# A nanobody against GhoS, substitution by substitution

GhoS, the endoribonuclease antitoxin of a type V toxin-antitoxin system in Enterobacterales, poses a problem of mixed chemistry. The site sets acidic side chains among small and nonpolar ones along a helix, beside a loop and a strand. A binder has to cover this surface while compensating for the water it strips from the charged groups.

Target sequence: MSDHDLKRYIVTLSYSDESLGDLQSLNSVMVSGGYTTTLHDDEGHSHELGTNSFGIISALEQHEIAEHAAGLADVALHRKAEVKISTLSEFLQAKP

Starting nanobody (VHH): QVQLVETGGGLVQPGGSLRLSCTASGFTDSSSIMHWVRQAPGKGLEWLSGISWSSGGTFYADSVKGRFTISRDNAKNTLYLQMNSLQPDDTAVYFCAKLRRDEPGKYGLYWGQGTQVTVSS

Computed backbone of the complex, before any changes:
Amino acid sequence: MSDHDLKRYIVTLSYSDESLGDLQSLNSVMVSGGYTTTLHDDEGHSHELGTNSFGIISALEQHEIAEHAAGLADVALHRKAEVKISTLSEFLQAKP
Amino acid sequence: QVQLVETGGGLVQPGGSLRLSCTASGFTDSSSIMHWVRQAPGKGLEWLSGISWSSGGTFYADSVKGRFTISRDNAKNTLYLQMNSLQPDDTAVYFCAKLRRDEPGKYGLYWGQGTQVTVSS
């Protein structure tokens, strides 16, 4: 794979019984795994992704990113988490 | 029955190296992400590294980049962590973990028992 295959992915984690400590733990572990809480688009505009949403730029396939994020979430939360994944463009279009 | 068994831990002097192994059995799907995670005495879990079993793509925490190398041998169902330039604060129990797929889009981890690494002069 080459650098021109890079994609901007957004993963969103859903889990039960959300607490402030869980939010803090998830943010810390996801950041340690290479994710960010903001992401720039192709025009250089920065976007805040919101609670439980994280961005990454990668040439890996979408399912590999989702599986990586799921593992990190389990490390942080010690419970099952649902993972949704999209591109930045799809994420921004789907925002309410 | 899924099992993960870590080996290769032990006592090492500062600056030394160790190679950890994790042998996986009971899995029918070899395309998932595997991880190394550690827990220092009295501390929480610290994620260290991950690898895609299918593509070989790797991920590292900043705290171990350049010192630790994750790799795999798919034929042996074995995950490796090469640890170089070890320091006393690398002392921890080291776990391997493998993605558990419960339902589409819902995941957890299978965990090994862990192997102790102690870095002390």

Every structure here is computed, and every verdict on binding is a prediction from the modeled interface, not a measurement. Numbering is sequential along each chain and follows no antibody scheme. Each step modifies the running best, initially the starting nanobody.

## The CDRs along the helix and strand

Step 1 tries I33N; predicted binding drops sharply. The binder's Ile33, in CDR1, rests against target Glu67 and His68, whereas the asparagine variant cannot be placed reliably on GhoS. A small polar amide is probably a poor replacement for that nonpolar cover. Ile33 stays.

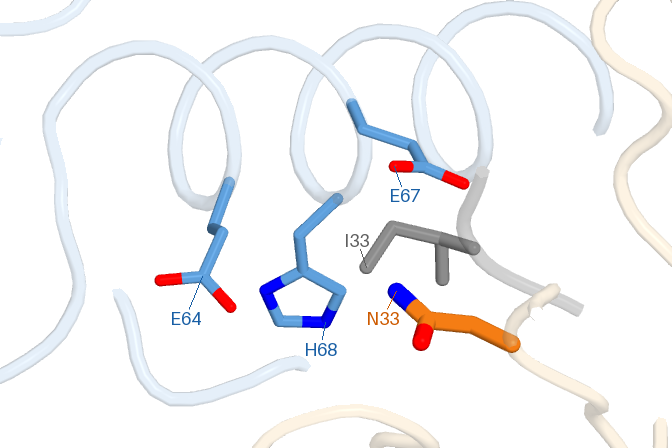
I33N beside target Glu64, Glu67 and His68, with the old side chain gray, the new one orange and target residues blue. Throughout, dashed lines are the polar contacts of just the one model drawn; only those that persist from model to model count as bonds in the text.

Carrying S55N and D102W in step 2, the binder is predicted to interact far more weakly than the running best. Its Ser55 in CDR2 hydrogen-bonds to target Glu64, and its Asp102 in CDR3 forms a salt bridge with target Lys80. The variant has no dependable bound arrangement. Tryptophan cannot preserve the charge pair, but the two effects are not separable, and both substitutions are dropped.

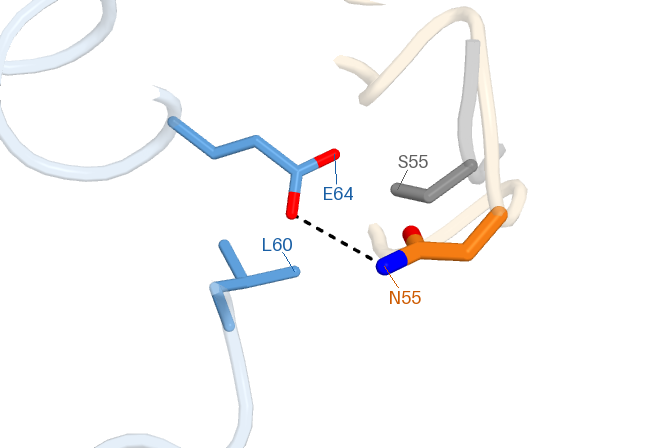
S55N with target Leu60 and Glu64.

If the binder takes R101L, as in step 3, it is expected to bind much less strongly. Neither arginine nor leucine holds a consistent target contact at this CDR3 position in these models, so the contacts do not explain the loss. Arg101 is retained.

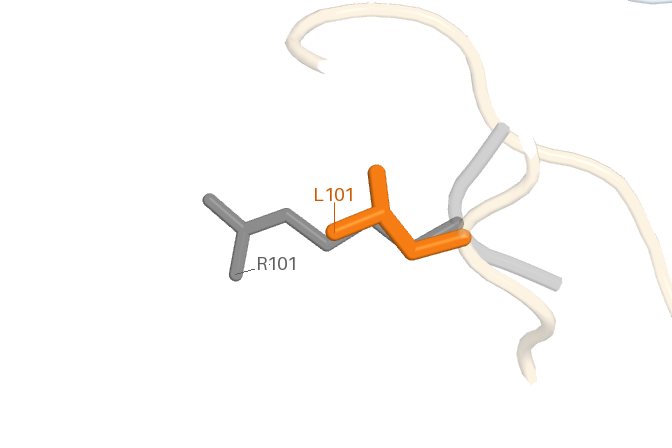
R101L, with no target residue near enough to draw.

Step 4 tries S55M with G105L; modeled binding drops. The binder's Met55 lies against target Glu64 and makes a backbone hydrogen bond to it, but the serine hydroxyl's bond is gone. Binder Leu105, in CDR3, keeps glycine's main-chain hydrogen bond with target Val83. The missing hydroxyl is a plausible cause, though this pair does not isolate it. Neither substitution is kept.

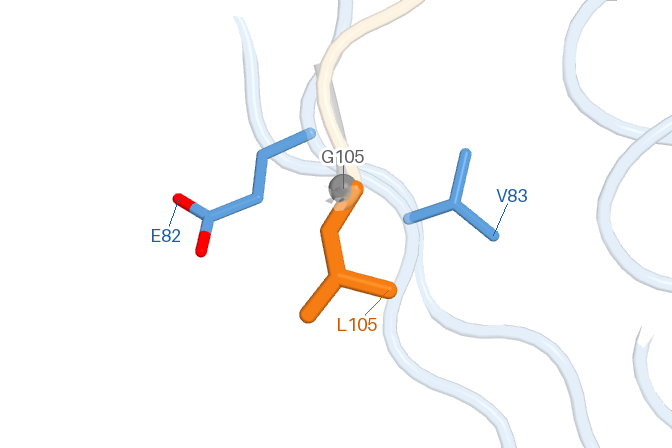
G105L with target Glu82 and Val83.

With I33F in step 5, the binder forms a stronger predicted interaction than the running best. Phenylalanine meets the same target residues as isoleucine, Glu67 and His68. Its broad ring probably covers the glutamate's methylene groups and the histidine's ring more fully. I33F is carried forward.

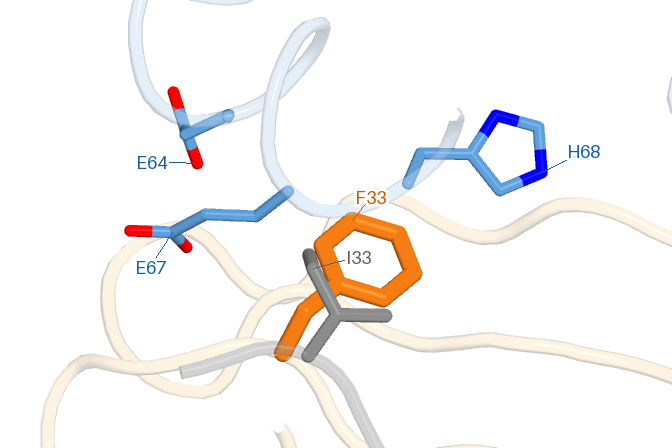
I33F with target Glu64, Glu67 and His68.

Given S52R in step 6, the binder is expected to bind far less strongly. Its Ser52, in CDR2, both touches and hydrogen-bonds to target Glu64. Arginine keeps the touch and forms a salt bridge with target Glu67, but gives up the hydrogen bond. Binder His35 also loses target His68, while binder Leu109 leaves target Gly71 and gains a backbone hydrogen bond to Asp74. The long side chain seems to disturb the fit despite its complementary charge, and Ser52 stays.

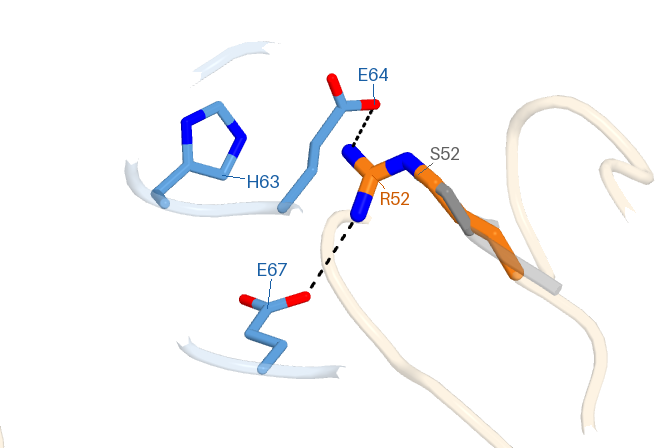
S52R with target His63, Glu64 and Glu67.

Step 7 tries G105Y; predicted binding holds about steady. The binder's Tyr105 makes the same backbone-to-backbone hydrogen bond with target Val83 as glycine does. That bond needs no particular side chain, and the ring finds no partner, which may explain the indifference. The running best keeps Gly105.

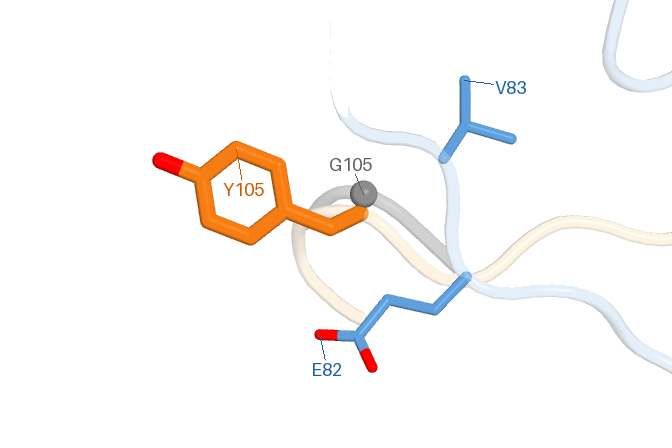
G105Y with target Glu82 and Val83.

## Around the helix glutamates and Leu60 of GhoS

Carrying G57E in step 8, the binder has a far weaker modeled interaction. Its Gly57, in CDR2, only grazes target Leu60, while glutamate presses against it. Binder Ser54 gains a hydrogen bond to target Glu64, but Ser52 loses its packing there. A carboxylate beside a leucine and near an acidic helix is probably costly to bury. Gly57 remains.

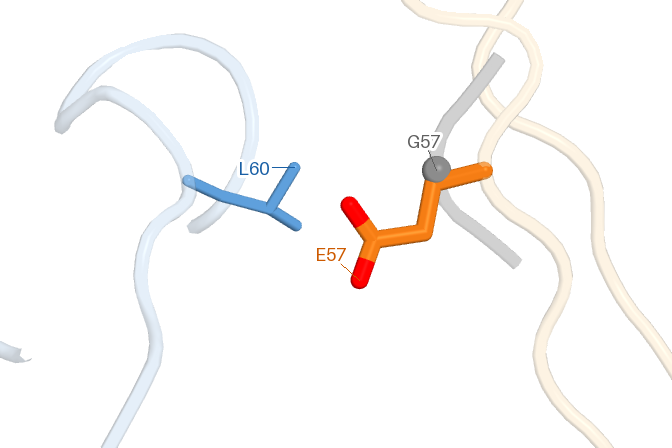
G57E with target Leu60.

If S52D is introduced, as in step 9, the binder is predicted to bind much more weakly. The binder's serine hydrogen-bonds to target Glu64, and the aspartate variant yields no trustworthy complex. Repulsion between carboxylates is a likely reason. Together with S52R, this suggests that the position suits a small, neutral hydrogen-bond donor, and serine is kept.

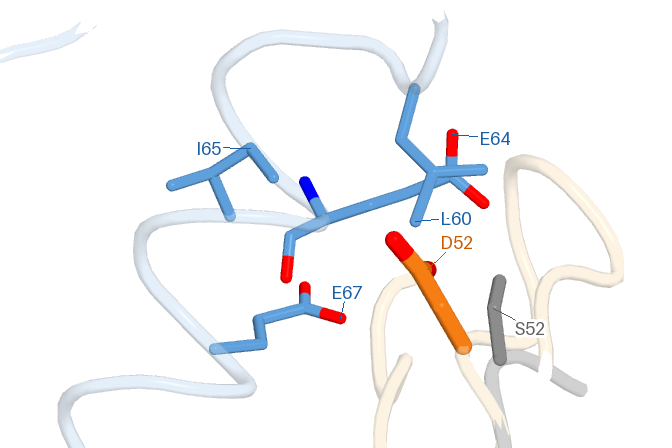
S52D laid onto the earlier design's pose, with target Leu60, Glu64, Ile65 and Glu67.

Step 10 tries R101Y; computed binding falls. In the current running best, binder Arg101 forms a salt bridge with target Glu67. Tyrosine makes no lasting contact, and binder Lys106 comes away from target Glu82. The lost charge may matter, although R101L fares badly with no such bridge to lose, so arginine may also support the loop's shape. Arg101 stays.

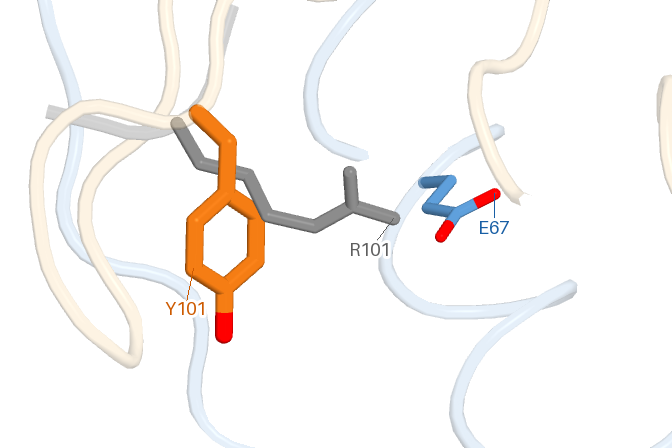
R101Y with target Glu67.

With F59Q in step 11, the predicted interaction is far weaker than that of the running best. The binder's Phe59, in CDR2, spans target Leu60 and His68, but glutamine reaches only His68. Elsewhere, binder Lys106 loses target Glu82, and binder Leu109 gains a backbone hydrogen bond to target Asp74. The ring appears to give the leucine nonpolar cover that an amide cannot, and it is retained.

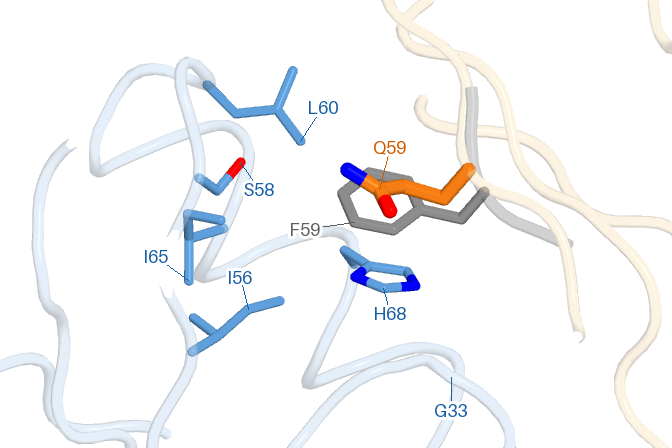
F59Q with target Gly33, Ile56, Ser58, Leu60, Ile65 and His68.

Given F33R and H35G in step 12, the binder is expected to bind far less strongly. In CDR1, Phe33 covers target Glu67 and His68, and His35 meets target His68 and Gly71. With both replaced, no reliable placement emerges. Removing the rings plausibly undoes the fit to the helix, but neither substitution can be blamed alone. Both are discarded.

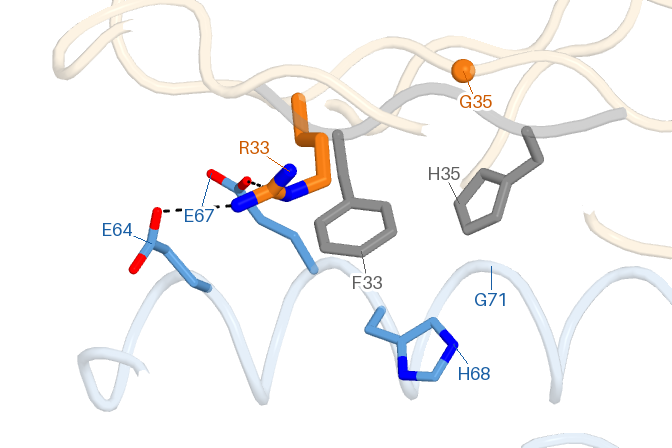
F33R and H35G with target Glu64, Glu67, His68 and Gly71.

## From Asp74 to the GhoS strand

Step 13 tries L109K; predicted binding drops. The binder's Leu109, in CDR3, lies on target Gly71 and Asp74, whereas lysine leaves Gly71 and forms a salt bridge with Asp74. Binder Phe33, Leu99 and Tyr107 gain contacts along the helix, but framework Leu45 loses target His78, and target Glu64 loses packing from Ser52 and its hydrogen bond from Ser55. The charge pair seems to come at the price of a shifted interface. Leu109 stays.

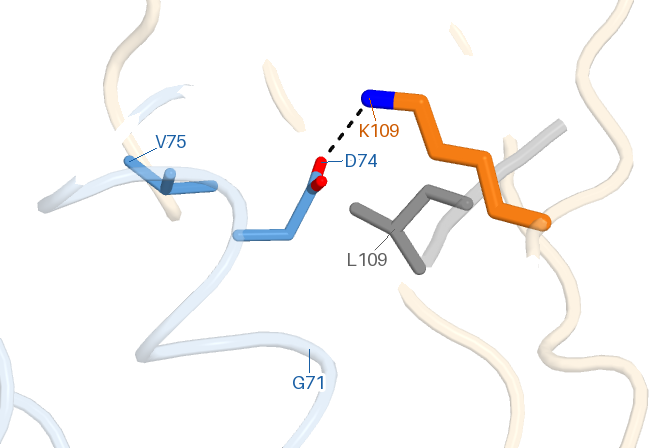
L109K with target Gly71, Asp74 and Val75.

Carrying W53G and K106Y in step 14, the binder forms a stronger modeled interaction. Its CDR2 position 53 has no persistent target contact before or after. In CDR3, Lys106 touches target Glu82, while Tyr106 extends across Lys80 as well. Binder Ser55 gains a backbone hydrogen bond to target Glu64 and binder Trp111 a hydrogen bond to target Asp74, though Asp102 loses its salt bridge with target Lys80. Wider packing by tyrosine or a more flexible CDR2 could be responsible, and both substitutions are carried forward.

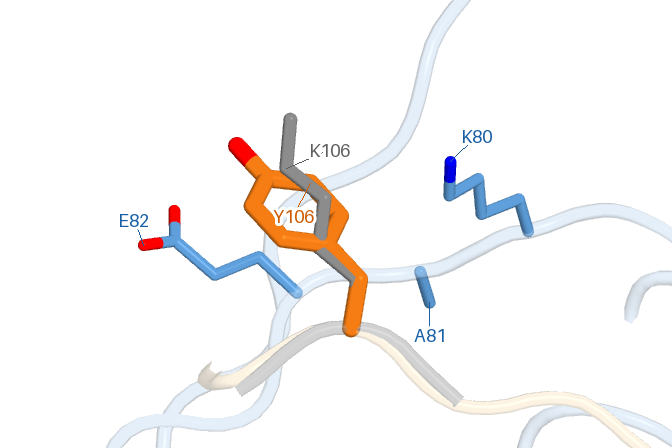
K106Y with target Lys80, Ala81 and Glu82.

If the binder takes G108S, as in step 15, it is predicted to bind about as strongly. Its Gly108, in CDR3, just brushes target Asp74. Serine finds no stable partner, and binder His35 loses contact with target His68. The added hydroxyl appears to offer nothing, and Gly108 remains.

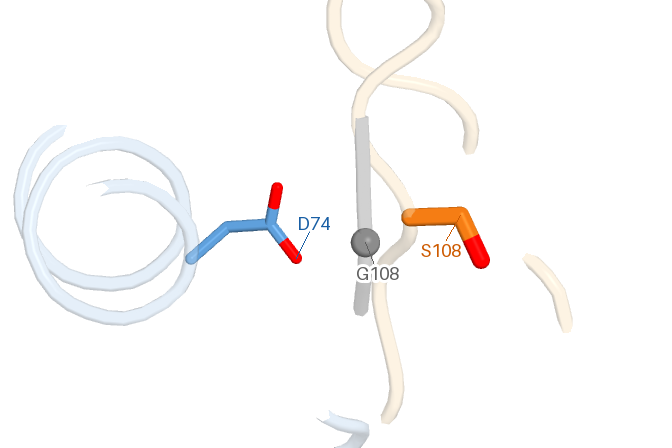
G108S with target Asp74.

## The helix face at Glu67 and the neighboring strand

Step 16 tries F33V; modeled binding weakens. The binder's Val33 keeps phenylalanine's packing and backbone hydrogen bond with target Glu67 but no longer reaches His68. Binder Ser54 gains a hydrogen bond to target Glu64, while Trp111 loses its bond to target Asp74. Nonpolar character alone seems insufficient here without the reach of a larger side chain. Phe33 stays.

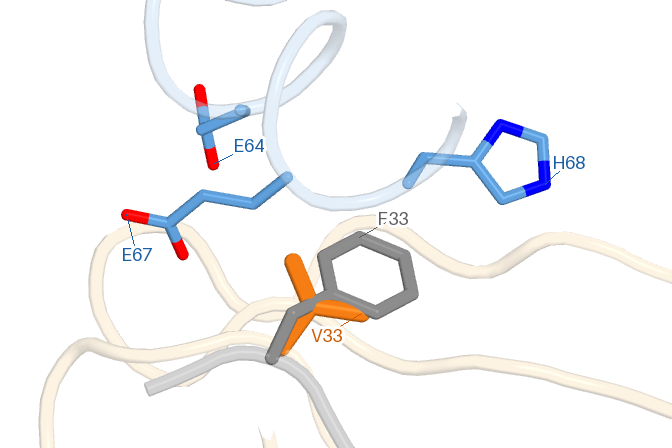
F33V with target Glu64, Glu67 and His68.

With G105L alone in step 17, the predicted interaction roughly matches that of the running best. Leucine preserves the main-chain hydrogen bond with target Val83, as tyrosine does. This points toward S55M as the liability in step 4, although the surrounding sequence now differs. Gly105 is kept.

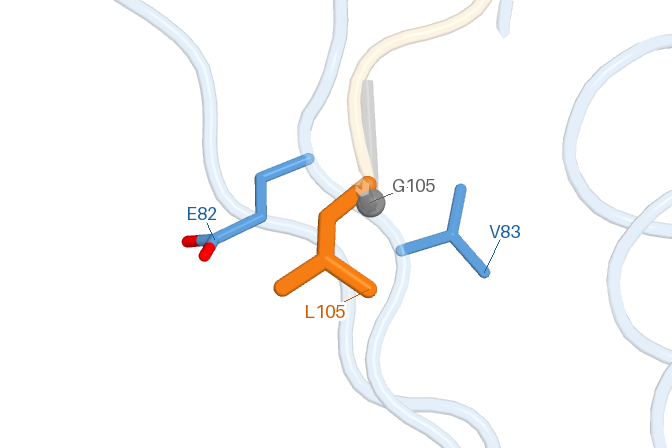
G105L with target Glu82 and Val83.

Given L99V in step 18, the binder is expected to bind more strongly. Both side chains at this CDR3 position sit against target Glu67, and the gains appear elsewhere. Binder Phe33 now reaches target Glu64, His35 hydrogen-bonds to the backbone of target Glu67, and Asp102 recovers its salt bridge with target Lys80. Valine's shape may let its neighbors settle onto the helix. L99V is carried forward.

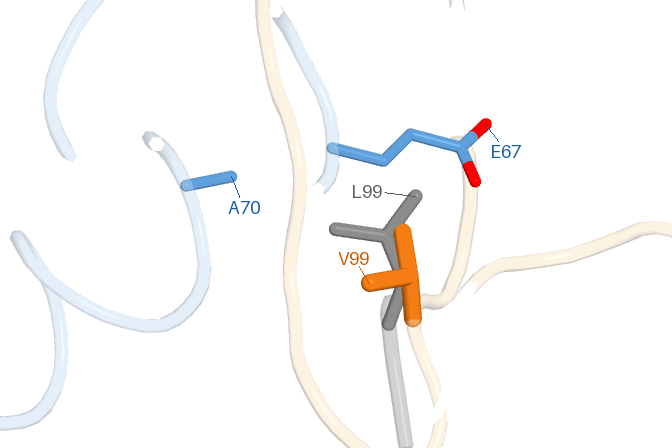
L99V with target Glu67 and Ala70.

Step 19 tries V99I; predicted binding is essentially unchanged. The binder's Ile99 contacts target Glu67 just as valine does. Since isoleucine is as large as leucine, the useful feature is more likely the branch at the beta carbon, shared with valine, than small size. Val99 stays.

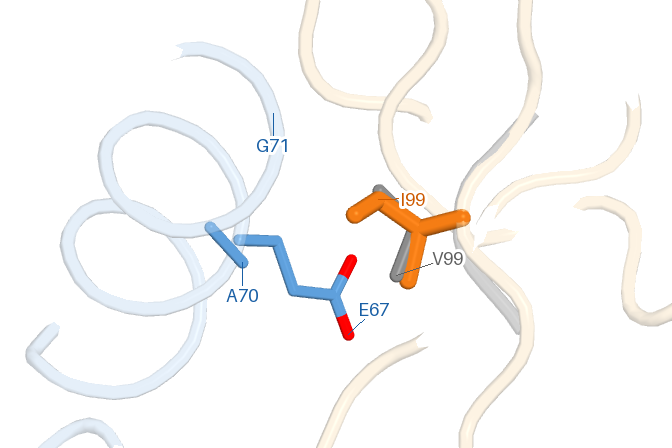
V99I with target Glu67, Ala70 and Gly71.

## The whole interface

The best design overall carries I33F, W53G, L99V and K106Y. Its interface is modeled with confidence, and it is predicted to bind far better than the starting nanobody.

Final sequence: QVQLVETGGGLVQPGGSLRLSCTASGFTDSSSFMHWVRQAPGKGLEWLSGISGSSGGTFYADSVKGRFTISRDNAKNTLYLQMNSLQPDDTAVYFCAKVRRDEPGYYGLYWGQGTQVTVSS

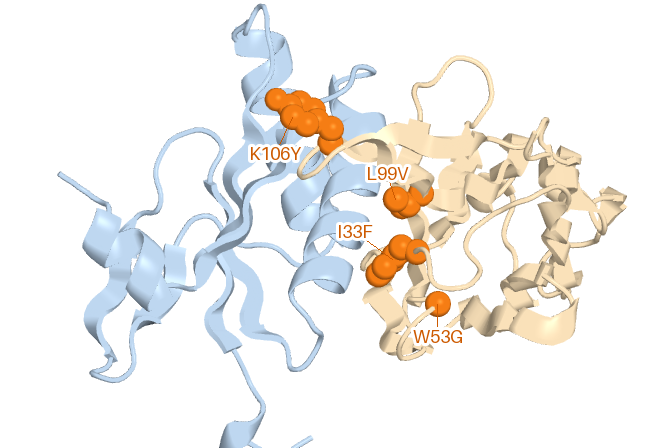
The final complex, with GhoS pale blue, the binder pale orange and side chains that differ from the start as orange spheres.

Along the GhoS helix, the predictions favor aromatic rings at binder positions 33 and 59, covering target Leu60, Glu64, Glu67 and His68, with binder His35 alongside. They favor a beta-branched nonpolar residue at binder position 99, leucine at 109 and arginine at 101. Target Glu64 is best served by a small hydroxyl at binder position 52, and probably at 55. The binder's framework Val37 and Trp47 also cover target Val75, though neither is varied here.

At the strand, binder position 105 works through its backbone and tolerates larger side chains. Tyrosine at 106 lies across target Lys80 to Glu82, and is favored in combination with glycine at binder position 53.

The predictions disfavor polar amides at binder positions 33 and 59, a short side chain at 33, and new charges at 52, 57 or 109. On this surface they reward close packing with the existing hydrogen bonds intact, and a new salt bridge does not make up for disturbing that fit.